Interviewer: The target is a rhodanese domain-containing protein from Candidatus Thiomargarita nelsonii: MSKFCQRVVVLFLFASITACGGVKSDDLPEKQRTVLGLYLTAQEAYKLAKKGGNKIMFDVRTPAEAEKGSPRFAINVPILIREKEDNRVVFNTKFVPTIKEKLKKKGLNEQSVIIMISNEGKRSARAVNTLAKKEYQKVYNVVEGFIGWKKKNLPLSD

The starting design is an 89-residue minibinder: MTKKEKLEELLEKYAKGDREFYLKLIDILKERGVIDSEDYSVLKESVKAAPESNLVIAFVSAIDADMSEDPGKDEVFEKIYNVAKELLQ

Modelled complex:
Amino acid sequence: MSKFCQRVVVLFLFASITACGGVKSDDLPEKQRTVLGLYLTAQEAYKLAKKGGNKIMFDVRTPAEAEKGSPRFAINVPILIREKEDNRVVFNTKFVPTIKEKLKKKGLNEQSVIIMISNEGKRSARAVNTLAKKEYQKVYNVVEGFIGWKKKNLPLSD
Amino acid sequence: MTKKEKLEELLEKYAKGDREFYLKLIDILKERGVIDSEDYSVLKESVKAAPESNLVIAFVSAIDADMSEDPGKDEVFEKIYNVAKELLQ
């Protein structure tokens, strides 16, 4: 195997599964791409989350955004939080521990299918990459986000 | 000074406490494609939630945190600076 073939194989691992007709990393704006290369449309995310079982969906938007409407089946775990003292927006350092707690309460674990949704797939891509750094491997980005969810008239949480 | 610090200085001097200025600026930034729908959502909610005394901190930190892994973040701060300066005239 030449050096060129090995480099192509490494790049393909980020997008290899999507090369057969799904959403591919190369078809996305860079900010929506993830190191895992696993993507869902809003419709696909709904169908997958509706099946239940070894699957869970997280809405990583702010609590204020989620309060105004959120995807059905999603649990809100914000990736960015506002500090109470000065309203500074920061990364949620409790993000990974909170995800682990929610998984445990549902009888799930790091091997479960995890679906991340944000407004337009950017914050959720960051959420996927955050979990990937902790060795999660089955984490999907909903590339159309909540905008796409609403556009398709998919069910909202009660 | 960094591009972020230049923006902070401008806003502290000329737009401290002016919530309507930040809401208008965010709308213009989206209209001109400086920010997208996801950025817009984060910035709008940050500005709406903050008391007037914290508007500069809330606005600038929201950009910084939202774009923390974006190699173009300094260019975005510069574009925001230019639009903000234009709006202040």

Where do they meet?

Designer: Binder helix 3 faces the target's Ser118–Arg123 stretch, while helix 4 lies against target Arg88, Val89 and Arg126. The site is rich in lysine and arginine. All structures and binding effects here are predictions and may be mistaken.

Interviewer: What does Glu38→Asp/Ala50→Ser/Ala65→Gly do to the binder?

Designer: It ranks far worse than the start. In helix 3, Glu38 hydrogen-bonds to target Ser118 and the Glu120–Arg123 backbone. The shorter Asp keeps a salt bridge to target Arg123 but loses those bonds, plausibly for lack of reach. Gly65 in helix 4 also loses target Val89, while loop residue Ser50 still touches target Asn87. The blame can't be divided.

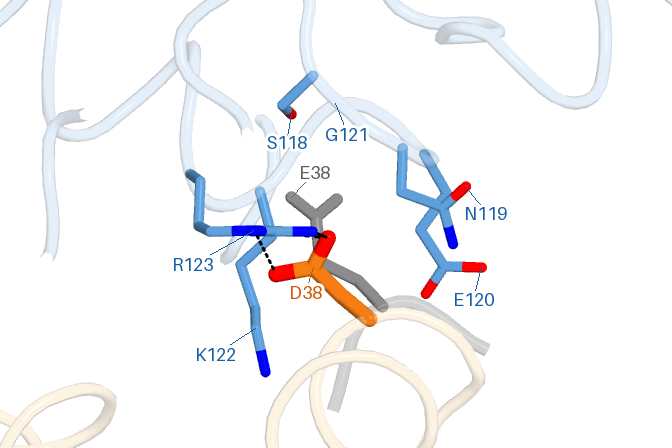
Glu38→Asp beside target Ser118–Arg123, with the old side chain gray, the new one orange and target residues blue. In every panel, a dashed line is a polar contact in that particular model; only those that persist from model to model count as bonds in the text.

Interviewer: And Val42→Thr/Ala58→Val?

Designer: It is predicted to impair binding severely, and no reliable complex emerges. Val42 in helix 3 rests against target Arg123, and Ala58 in helix 4 grazes target Asn87 and Val89. Added polarity at the first or bulk at the second could be responsible.

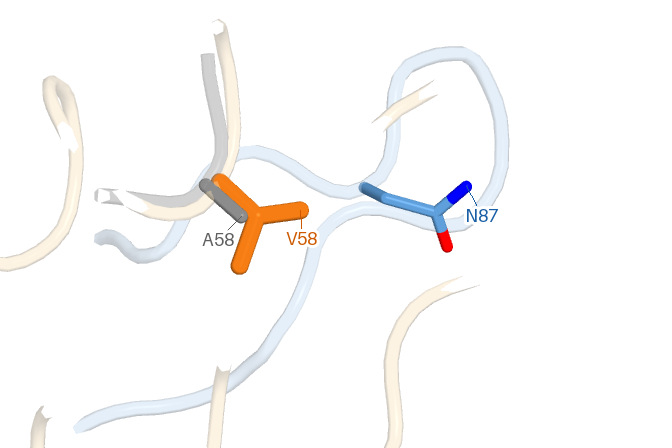
Ala58→Val near target Asn87.

Interviewer: What about Asn54→Val/Ile57→Val/Ser61→Asn?

Designer: This ranks far worse, with no dependable placement. In the start, loop residue Asn54 hydrogen-bonds to target Asp86 and Asn87. In helix 4, Ile57 and Ser61 lie against target Arg88, and Ser61 bonds to the target's Val89 backbone. Disturbing all three may loosen this edge.

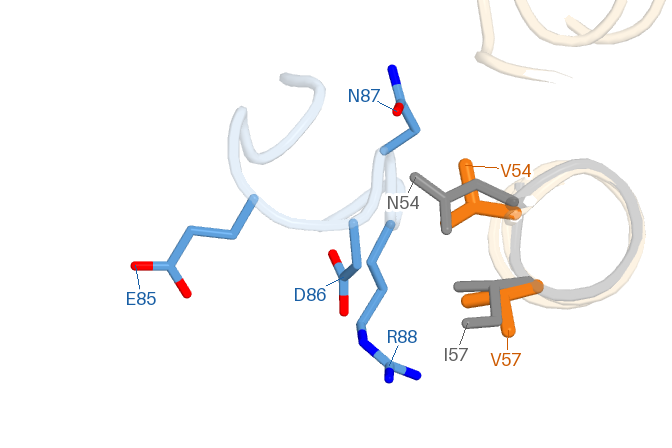
Asn54→Val/Ile57→Val laid onto the earlier pose, near target Glu85–Arg88.

Interviewer: How does Glu38→Arg/Glu69→Lys fare?

Designer: It is expected to reduce affinity sharply, and its pose is uncertain. Both charge reversals face target arginines: position 38 meets Arg123, and loop position 69 is near Arg126. Repulsion is a reasonable inference.

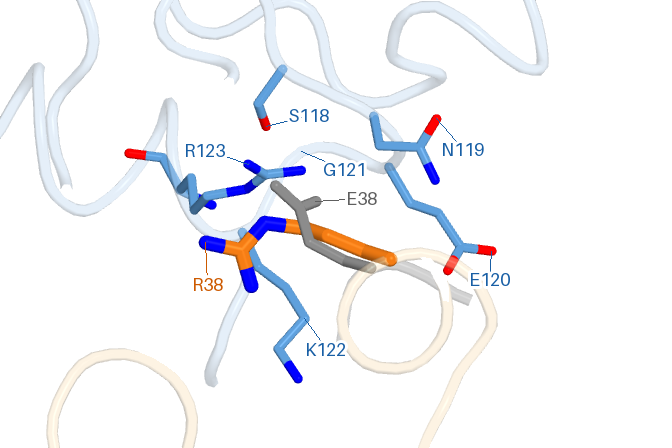
Glu38→Arg laid onto the earlier pose, beside target Ser118–Arg123.

Interviewer: And Ser37→Ala/Ser61→Glu/Ser68→Asp?

Designer: It ranks far worse and finds no convincing pose. Ser37 in helix 3 bonds through its backbone to target Asn119, while Ser61 and Ser68 in helix 4 bond to target Val89 and Arg126. Glutamate may be too large at 61, but that mutation isn't isolated.

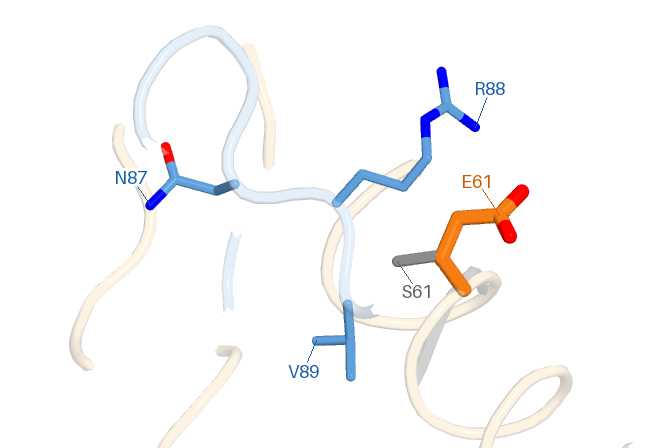
Ser61→Glu laid onto the earlier pose, near target Asn87, Arg88 and Val89.

Interviewer: What happens with Ser41→Gly/Asp70→Tyr?

Designer: This is predicted to improve binding and becomes the running best. Loop residue 70 trades its salt bridge with target Lys31 for packing against that lysine and a hydrogen bond to the target's Lys122 backbone. An aromatic ring can suit lysine's long carbon chain. Position 41 in helix 3 makes little contact either way, though it may share the credit.

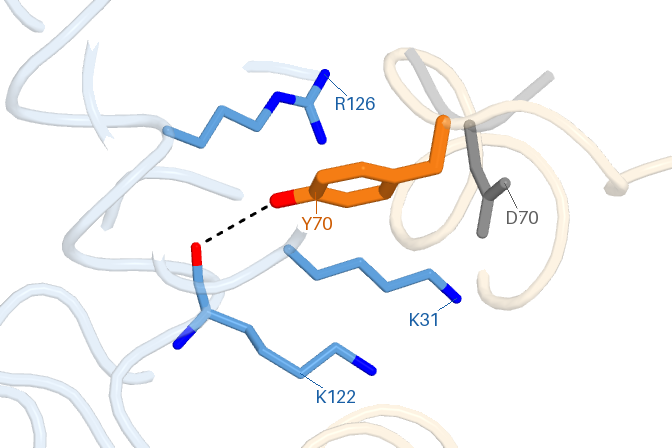
Asp70→Tyr with target Lys31, Lys122 and Arg126.

Interviewer: Building on that, what about Asp66→Ser?

Designer: It ranks better and is carried forward. This helix 4 position only brushes the target before and after, so its own contacts explain little. The smaller residue may let the binder settle: Ala65 now reaches target Leu80, and Glu45 switches its salt bridge from target Lys68 to Arg82.

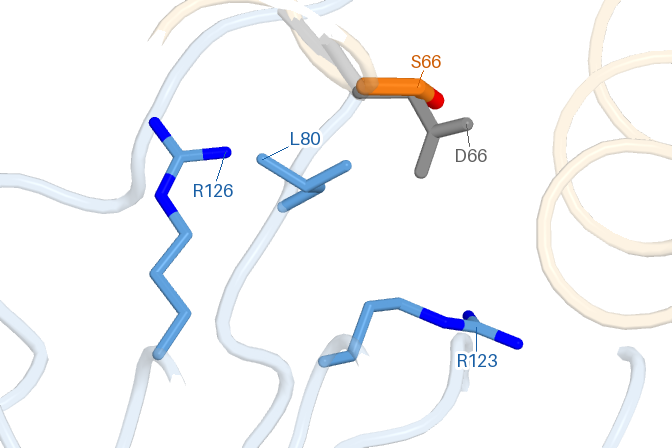
Asp66→Ser near target Leu80, Arg123 and Arg126.

Interviewer: And Glu69→Arg?

Designer: That is expected to reduce affinity, so Glu69 stays. In the running best it forms a salt bridge with target Arg126. Arginine keeps the packing but loses the bridge and puts positive charge near target Lys133, which probably explains the drop.

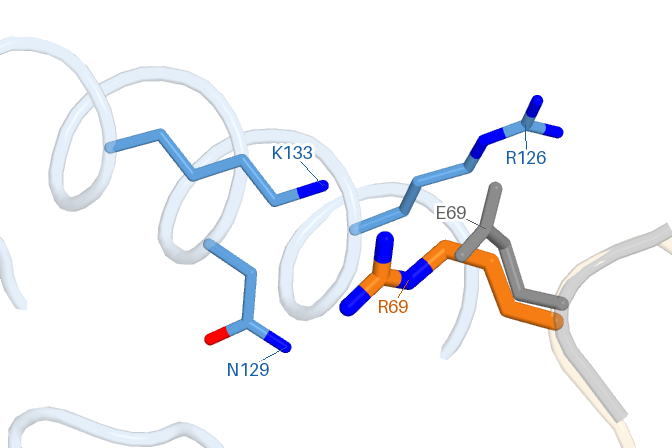
Glu69→Arg with target Arg126, Asn129 and Lys133.

Interviewer: What does Ile57→Thr do?

Designer: The ranking is essentially unchanged, and Ile57 stays. Threonine, also branched, still leans on target Arg88, although binder Asn54 loses its bond to the target's Asp86 backbone. That bond seems dispensable.

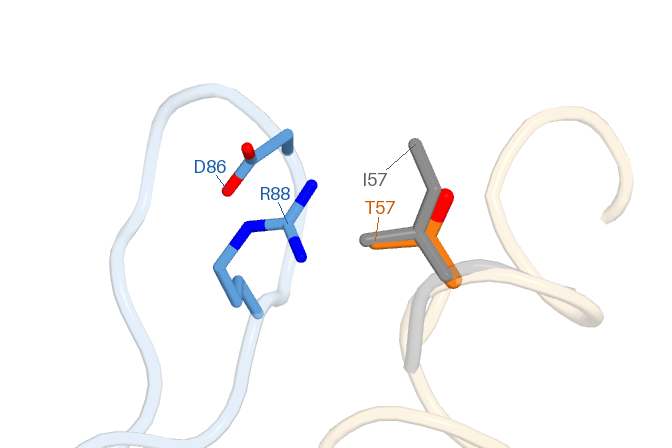
Ile57→Thr near target Asp86 and Arg88.

Interviewer: How about Asp36→Gly/Glu45→Phe?

Designer: Binding is predicted to be badly impaired, with no trustworthy pose. Two salt bridges are removed together: loop residue Asp36 with target Lys122, and helix 3's Glu45 with target Arg82. Either loss, or the ring's bulk, might matter.

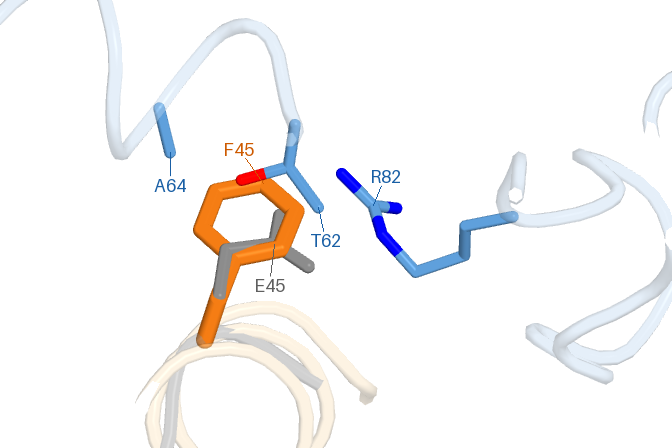
Glu45→Phe laid onto the earlier pose, near target Thr62, Ala64 and Arg82.

Interviewer: And Ser46→Tyr?

Designer: It ranks about level and isn't kept. Serine in helix 3 hardly reaches the target, whereas tyrosine lies against target Thr62, Arg82 and Val89. However, binder Ser37 and Glu38 lose hydrogen bonds to target Asn119, perhaps cancelling the gain.

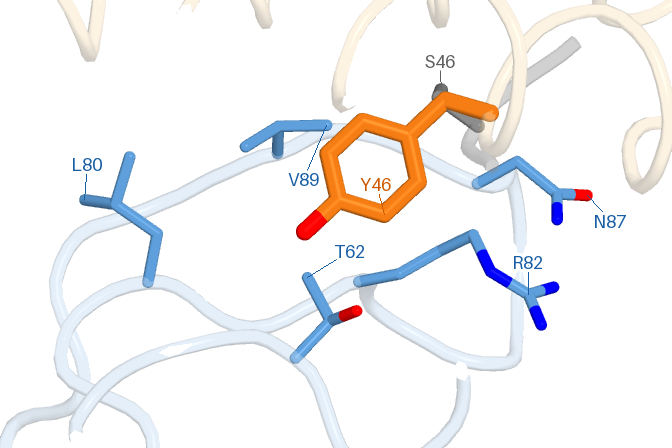
Ser46→Tyr among target Thr62, Leu80, Arg82, Asn87 and Val89.

Interviewer: What comes of Gly41→His/Ser68→Trp/Glu69→Asp?

Designer: Expected affinity hardly moves, so the running best stands. Trp68 replaces a hydrogen bond to target Arg126 with packing on target Ile79, Leu80, Phe91 and Arg126, and His41 meets target Glu65. The shorter Asp69 loses its salt bridge, so gains and losses may balance.

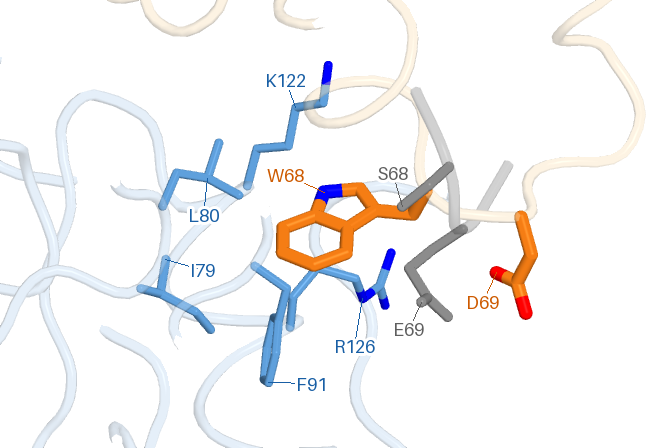
Ser68→Trp/Glu69→Asp with target Ile79, Leu80, Phe91, Lys122 and Arg126.

Interviewer: And Ser37→Ala alone?

Designer: It ranks much the same and isn't adopted. Alanine drops a hydrogen bond to target Glu120 but keeps its backbone bond to target Asn119. The hydroxyl appears optional, suggesting that the earlier mutant containing Ala37 suffers from its other mutations.

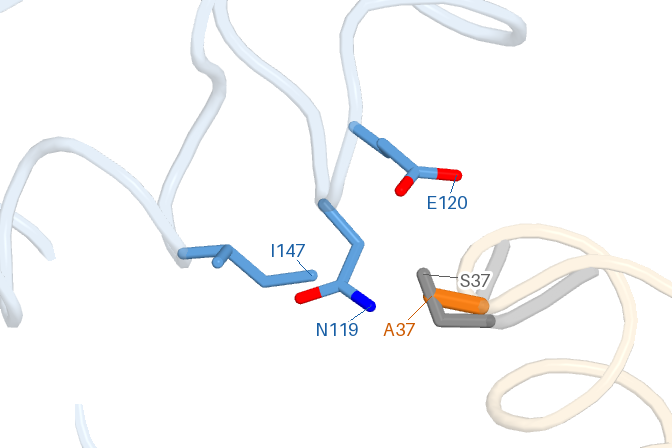
Ser37→Ala near target Asn119, Glu120 and Ile147.

Interviewer: What about Glu45→Lys/Ala49→Met/Tyr70→Ala?

Designer: This ranks far worse, without a credible pose. Glu45 and Ala49 in helix 3 both contact target Arg82, so lysine could repel it and methionine crowd it. Ala70 also removes the ring lying against target Lys31 and Lys122.

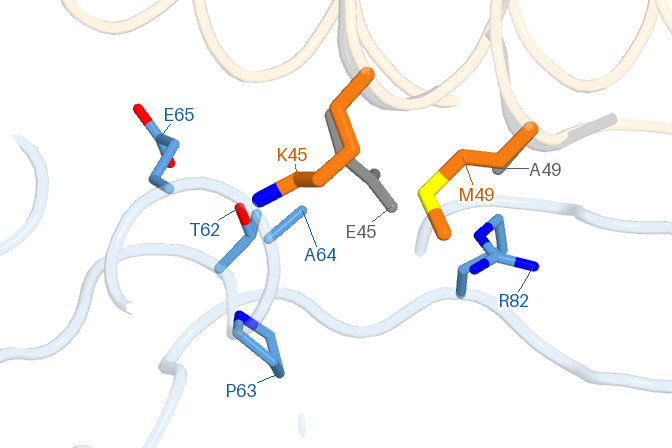
Glu45→Lys/Ala49→Met laid onto the earlier pose, near target Thr62–Glu65 and Arg82.

Interviewer: And Glu45→Asp/Asn54→His/Ser68→Ala?

Designer: It is expected to enhance affinity and becomes the running best. Asp45 exchanges the salt bridge to target Arg82 for a hydrogen bond to target Thr62, despite nearing target Glu65. His54 still packs against target Asp86 and Asn87 but forms no hydrogen bonds, and Ala68 loses its bond to target Arg126. The contacts don't readily explain the gain.

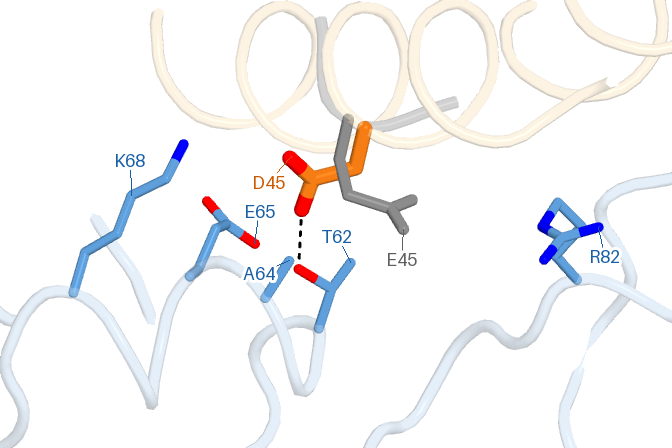
Glu45→Asp with target Thr62, Ala64, Glu65, Lys68 and Arg82.

Interviewer: From there, what does Ser37→Thr/Asp39→Asn/Asp45→Asn do?

Designer: It is predicted to impair binding greatly, leaving the pose unresolved. Helix 3 loses two negative charges, including Asp39's salt bridge partner for target Lys122, and gains a branch at 37 beside target Asn119. Weaker attraction to this basic site is plausible.

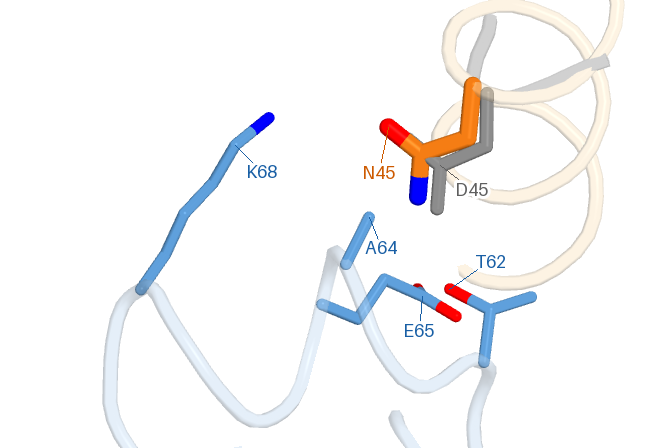
Asp45→Asn laid onto the earlier pose, near target Thr62, Ala64, Glu65 and Lys68.

Interviewer: And Ser46→Ile/Ala68→Asp/Glu69→Asp?

Designer: It ranks worse and is set aside. Ile46 packs against target Arg82 and Val89, and Asp68 takes over the salt bridge to target Arg126 that Asp69 loses. Yet binder Ser37 and Glu38 lose bonds to target Asn119, as with Tyr46, hinting that bulk at 46 shifts helix 3.

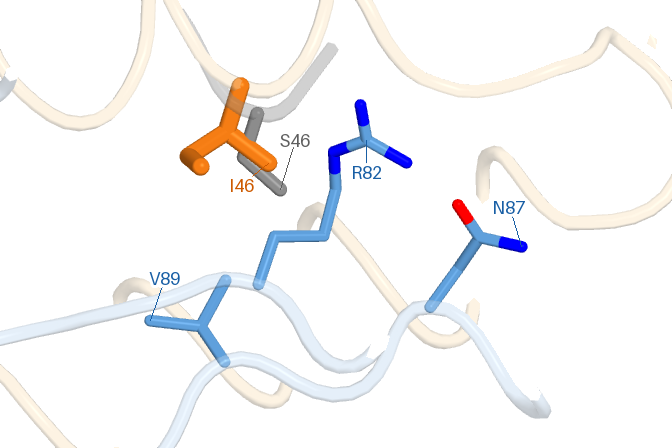
Ser46→Ile near target Arg82, Asn87 and Val89.

Interviewer: Which design is best overall?

Designer: The one carrying Ser41→Gly/Glu45→Asp/Asn54→His/Asp66→Ser/Ser68→Ala/Asp70→Tyr. It ranks far better than the start, with a confidently predicted interface: MTKKEKLEELLEKYAKGDREFYLKLIDILKERGVIDSEDYGVLKDSVKAAPESHLVIAFVSAIDASMAEYPGKDEVFEKIYNVAKELLQ

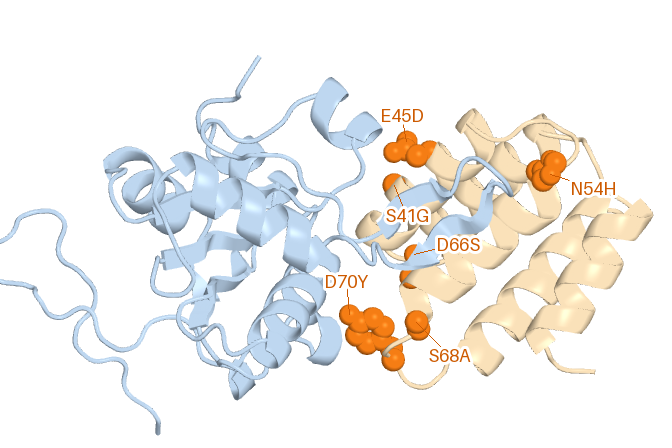
The final complex, with the target pale blue, the binder pale orange and side chains that differ from the start as orange spheres.

Interviewer: What does this target want from a binder?

Designer: The predictions favor an acidic cluster: Glu38 reaching the target's Ser118–Arg123 stretch, with Asp36 and Asp39 pairing with target Lys122. They also favor Glu69 opposite target Arg126, Asp45 by target Thr62, and Tyr70 against target Lys31 and Lys122. Compact binder residues, Val42, Ala49, Ser61, Ala62 and Ala65, fit the surface around target Leu80, Arg82 and Val89, with serine preferred to aspartate at 66. Binder positions 37 and 57 tolerate modest changes, while extra bulk at 46 brings no predicted gain.

They disfavor positive charges facing the target's arginines, shortening Glu38 and removing helix 3's acids. Much of this rests on combined mutations, so the clearest single-position evidence is for Ser66 and against Arg69.